# Mutating a nanobody against a cyanobacterial DUF309 protein

The target was a DUF309 domain-containing protein from Cyanophyceae. Its site was a mostly helical surface mixing aromatic, aliphatic and acidic side chains.

Target sequence: MPPEFWQGVEQFNTGQFYACHDTLEALWIEALEPEKTLYQGILQVAVALYHLGNSNLRGATILLGEGCNRLRRYPSVFAGIDIDEFLDQSIALLKVLQYSQPESIVNLKLGEDAAFPIPRIVLVD

Starting nanobody (VHH), numbered sequentially rather than by an antibody scheme: QLQLVESGGGLVQAGGSMRLSCAASRNVAFFTVGWHRQAPGKQRELVAKIFDTITKYADSVKGRFTISRDNTKNTVYLQMNSLKVEDTAVYYCAAFDISEGRVYWGQGTQVTVSS

All structures and outcomes here were predicted, and none was checked by experiment. Each round mutated the baseline, meaning the best design so far, and only improvements were carried forward.

## Round 1: Ile54→Arg/Phe96→Arg

With Ile54→Arg/Phe96→Arg, predicted binding dropped sharply. In CDR2, Ile54 had rested against target Tyr18 and Tyr50, while Phe96 in CDR3 had covered target Glu25, Trp28 and Ile29. The variant could not be placed reliably. Charges may have suited these largely nonpolar contacts poorly, though neither mutation was isolated.

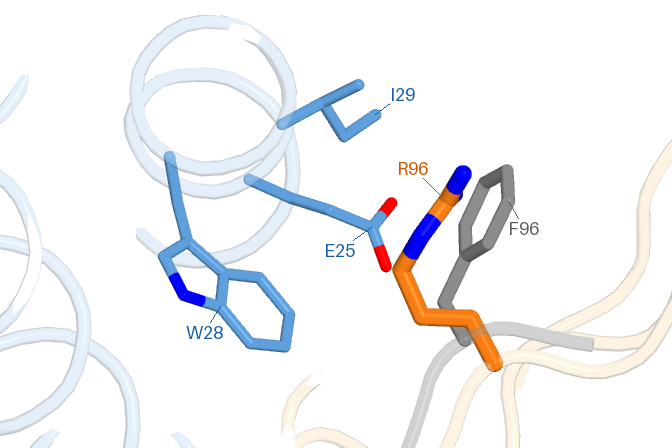
Phe96→Arg near target Glu25, Trp28 and Ile29, with the old side chain gray, the new one orange and target residues blue. Each close-up shows one of several predicted models, with close polar atoms joined by dashes; a bond that most other predictions lack is treated as absent in the text.

## Round 2: Ile98→Leu

The computed outcome of Ile98→Leu was essentially no change in target engagement. Both isomers packed against target Leu43, Gln44 and Val47, and the CDR3 backbone kept its hydrogen bond to target Gln40. This patch apparently accepted either shape, and Ile98 stayed.

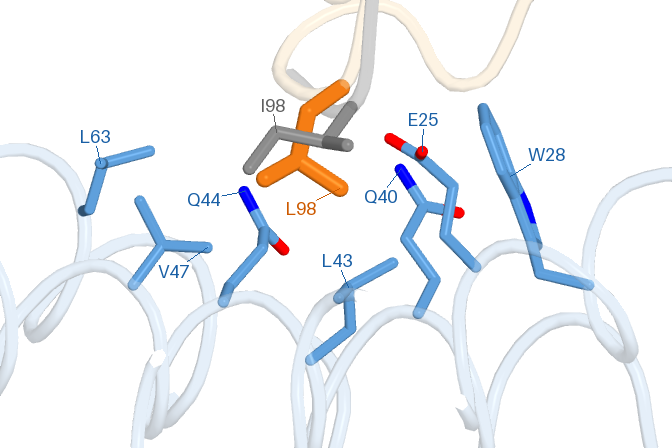
Ile98→Leu among target Gln40, Leu43, Gln44 and Val47.

## Round 3: Phe30→Leu/Phe51→Leu

According to the prediction, Phe30→Leu/Phe51→Leu made the nanobody worse at holding the target. Phe30 in CDR1 had contacted target His51 and Gly59, and Phe51 in CDR2 had sat among target Tyr18, His21, Val47 and Tyr50. No dependable pose emerged, perhaps because leucine could not replace one or both flat rings.

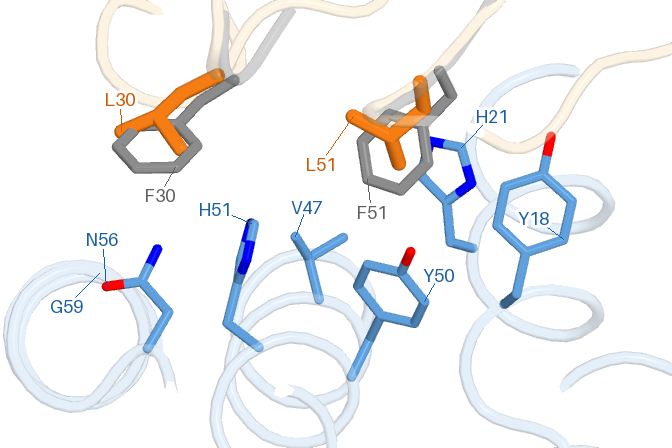
Phe30→Leu/Phe51→Leu with target Tyr18, His21, Tyr50 and His51.

## Round 4: Asp52→Val/Ser99→Glu

The Asp52→Val/Ser99→Glu variant was predicted to bind far more weakly than the baseline. Asp52 in CDR2 had hydrogen-bonded to target Tyr50, and Ser99 in CDR3 to target Glu66, with a backbone bond to target Arg70. The new geometry was uncertain, but valine's side chain offered no hydrogen bond, and glutamate may have repelled Glu66.

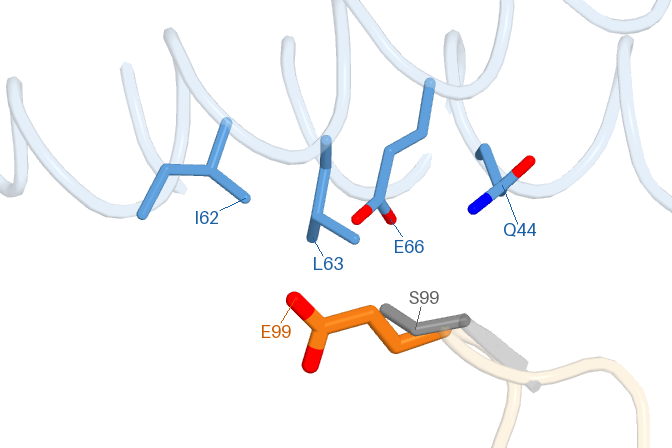
Ser99→Glu near target Gln44, Leu63 and Glu66.

## Round 5: Asp52→Tyr/Phe96→Lys

Modelled binding fell steeply with Asp52→Tyr/Phe96→Lys. A bulky ring replaced the small partner of target Tyr50, and a charged chain replaced the ring beside target Trp28 and Ile29. Either could have hurt, and there was no trustworthy complex to inspect.

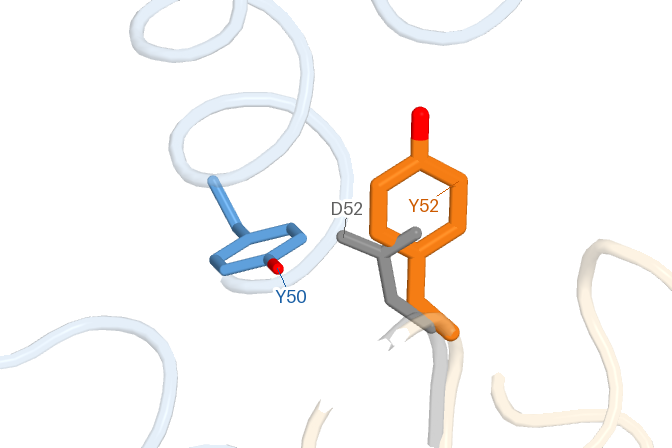
Asp52→Tyr beside target Tyr50, with the variant overlaid on the baseline pose.

## Round 6: Phe51→Ile

The predicted outcome of Phe51→Ile was a large loss of engagement, with no convincing pose. Isoleucine kept the position hydrophobic, so the rings of target Tyr18, His21 and Tyr50 probably called for phenylalanine's size or flat face.

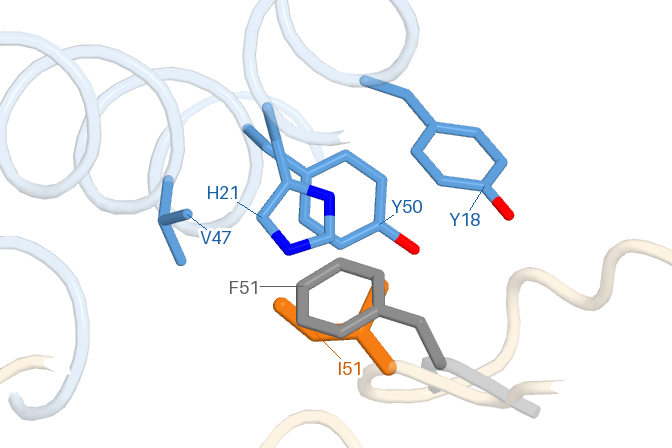
Phe51→Ile among target Tyr18, His21, Val47 and Tyr50.

## Round 7: Asp52→Leu

In the prediction, Asp52→Leu left the nanobody much worse at holding the target, and its placement unresolved. Leucine offered a similar shape without the carboxylate, suggesting that the polar contact with target Tyr50 mattered.

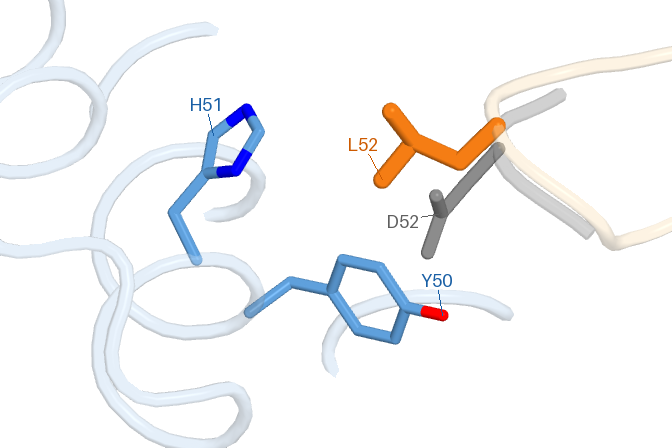
Asp52→Leu beside target Tyr50 and His51.

## Round 8: Val103→Tyr

Against the baseline, the Val103→Tyr variant was computed to bind more weakly. This CDR3 valine had only grazed target Ile29. Without a reliable structure for the variant, the contacts did not explain the loss.

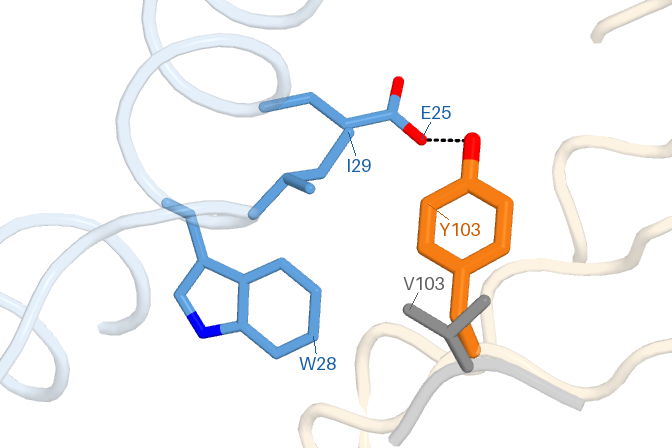
Val103→Tyr near target Glu25, Trp28 and Ile29.

## Round 9: Asp97→Phe

Given Asp97→Phe, expected binding dropped, and the pose became uncertain. Asp97 in CDR3 had merely brushed target Trp28, so lost contact seemed an unlikely explanation.

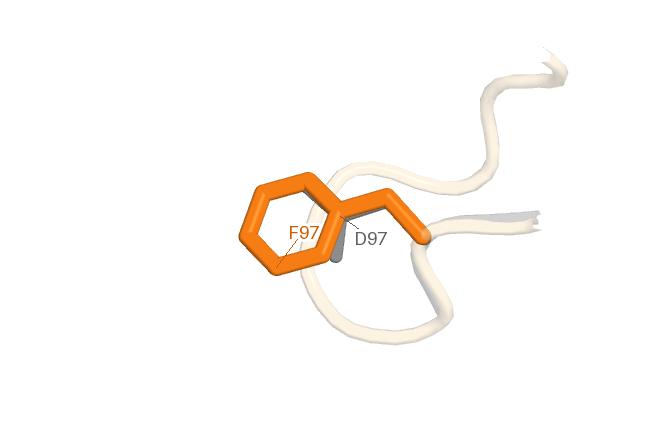
Asp97→Phe, with no target residue close enough to draw.

## Round 10: Asp97→Thr

For Asp97→Thr, the modelled result was a large loss of engagement, again without a clear pose. Since a small polar replacement also failed, aspartate may have supported the shape of CDR3, though its marginal contact with target Trp28 could not establish that.

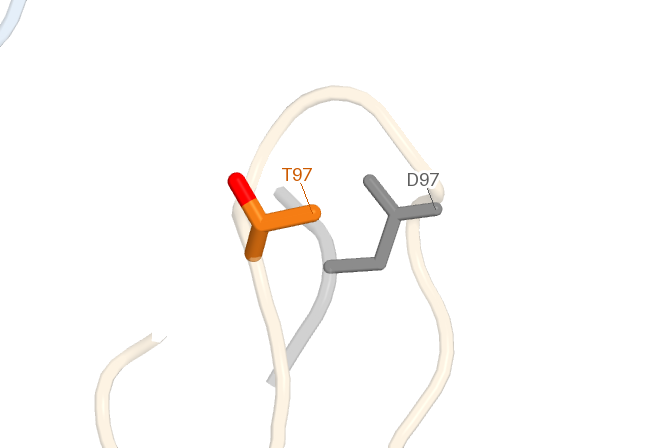
Asp97→Thr, with no target residue within drawing range.

## Round 11: Ile54→Glu

By prediction, Ile54→Glu made the nanobody about as good at holding the target as before. Glutamate still lay against target Tyr18 and Tyr50, plausibly through its methylene groups. The baseline kept Ile54.

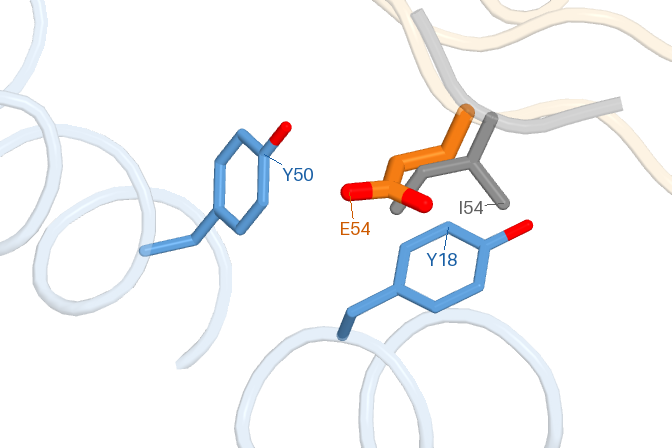
Ile54→Glu beside target Tyr18 and Tyr50.

## Round 12: Phe51→Thr/Asp52→Arg

The Phe51→Thr/Asp52→Arg variant was expected to bind far more weakly than the baseline, and had no credible pose. It removed both the ring beside target Tyr18 and His21 and the carboxylate bonded to target Tyr50, so the loss agreed with rounds 6 and 7.

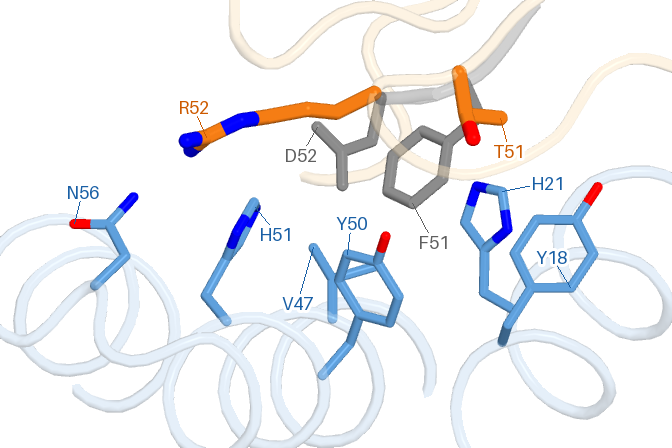
Phe51→Thr/Asp52→Arg overlaid on the baseline pose, near target Tyr18, His21 and Tyr50.

## Round 13: Phe30→Met

With Phe30→Met, predicted binding rose. Methionine kept the contact with target His51 and gave up target Gly59, while binder Val103 gained packing against target Trp28. The flexible side chain may have let the nanobody settle differently. Met30 entered the baseline.

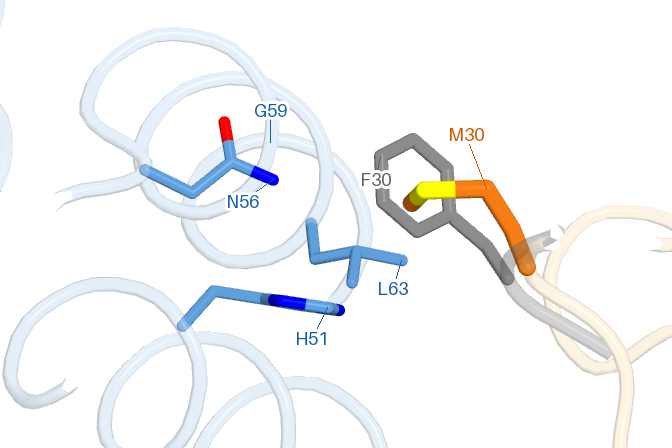
Phe30→Met near target His51, Asn56, Gly59 and Leu63.

## Round 14: Phe96→Ala

The computed outcome of Phe96→Ala was improved engagement. In the baseline, the ring had pressed against target Glu25 and Ile29, whereas alanine only skimmed target Glu25 and Trp28. Binder Phe51 also lost its contact with target Val47. Lost contacts did not explain a gain, although relief of crowding might have. Ala96 was carried forward.

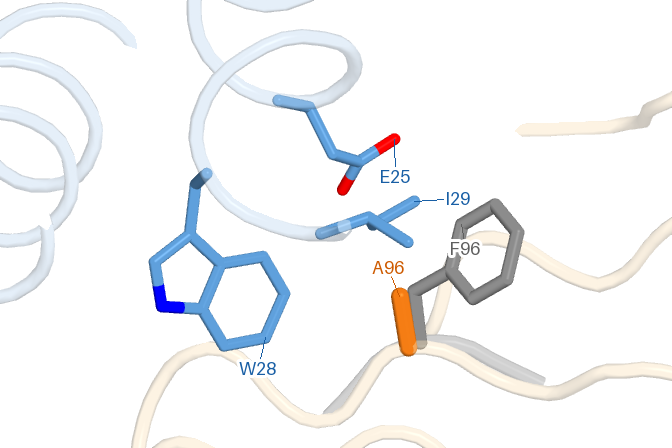
Phe96→Ala near target Glu25, Trp28 and Ile29.

## Round 15: Arg102→Ala/Val103→Tyr

According to the prediction, Arg102→Ala/Val103→Tyr made the nanobody better at holding the target, and both mutations were kept. CDR3 position 102 stayed at the fringe of target Trp28. Tyr103 leaned on target Ile29, where valine had met both Trp28 and Ile29. Binder Ala96 gained packing with target Glu25, and binder Ile98 lost it with target Trp28.

Val103→Tyr alone had hurt in round 8, so context apparently mattered. Removing Phe96 or Arg102 may have made room for tyrosine, or Ala102 may have supplied the gain itself.

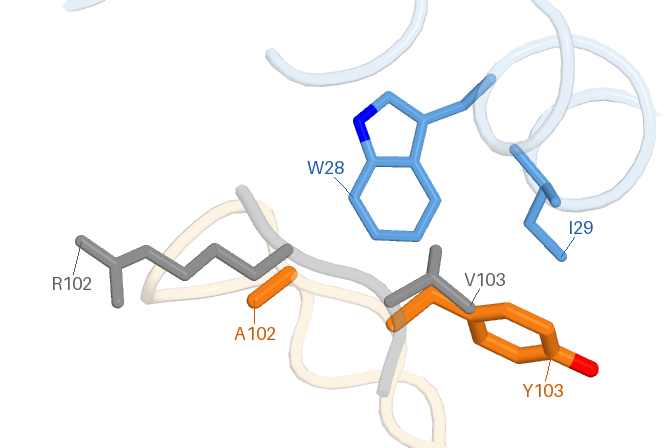
Arg102→Ala/Val103→Tyr beside target Trp28 and Ile29.

## Round 16: Met30→Asn/Ala96→His

Compared with the baseline, the Met30→Asn/Ala96→His variant was predicted to bind far more weakly, and its orientation was unclear. Asparagine may have packed poorly against target His51, or histidine may have restored unwanted bulk near target Glu25.

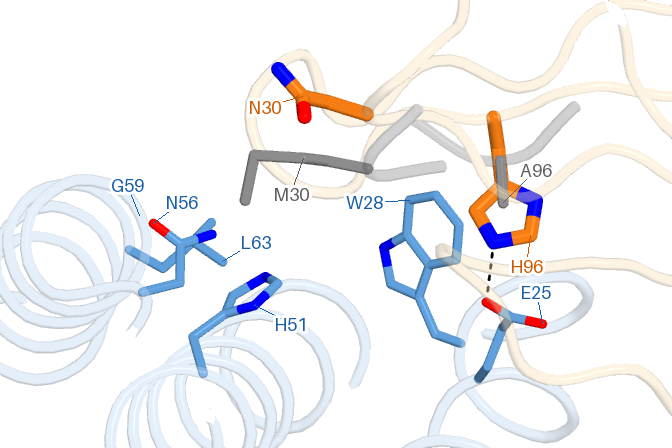
Met30→Asn/Ala96→His with target Glu25, Trp28, His51 and Gly59.

## Round 17: Ile54→Glu/Ala102→Arg

Modelled binding dropped with Ile54→Glu/Ala102→Arg. The contacts offered no explanation, since Glu54 still met target Tyr18 and Tyr50, and Arg102 hardly reached target Trp28. Because Ile54→Glu had been neutral earlier, arginine was the likelier cause, though it was not tested alone.

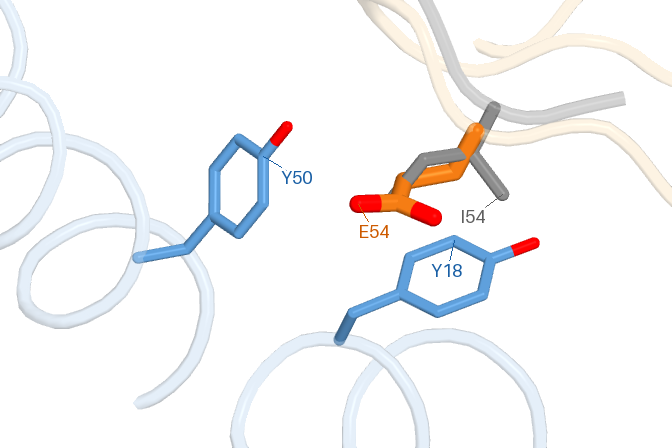
Ile54→Glu next to target Tyr18 and Tyr50.

## What this target wanted from a binder

The best design came from round 15. It carried Phe30→Met/Phe96→Ala/Arg102→Ala/Val103→Tyr and was predicted to bind far better than the start.

Final sequence: QLQLVESGGGLVQAGGSMRLSCAASRNVAMFTVGWHRQAPGKQRELVAKIFDTITKYADSVKGRFTISRDNTKNTVYLQMNSLKVEDTAVYYCAAADISEGAYYWGQGTQVTVSS

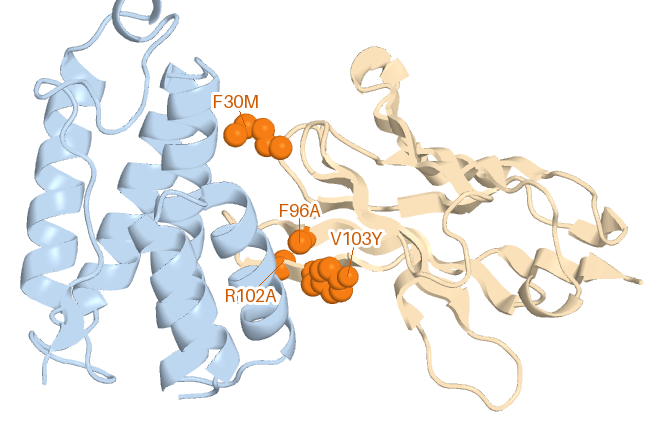
The final complex, with the target pale blue, the nanobody pale orange and the mutated side chains as orange spheres.

In CDR2, the predictions favored aromatic Phe51 against target Tyr18, His21 and Tyr50, with Asp52 hydrogen-bonded to Tyr50. In CDR3, they accepted isoleucine or leucine at 98 against target Leu43, Gln44 and Val47, and the best design kept small, polar Ser99 beside target Glu66. Binder Lys49 and Lys56 formed salt bridges with target Asp22, and binder Thr32 hydrogen-bonded to target His21 and Glu25, although these three were never varied.

Around that core, the predictions preferred flexible methionine at binder position 30 and small alanine at 96. Tyr103 was favored only alongside those two and Ala102, while position 54 tolerated glutamate in the starting design.

The predictions argued against replacing binder Phe51, Asp52 or Asp97, even though the last scarcely met the target. Large polar or basic side chains at 96 and an acid at 99 also looked unfavorable, but that evidence came only from paired mutations.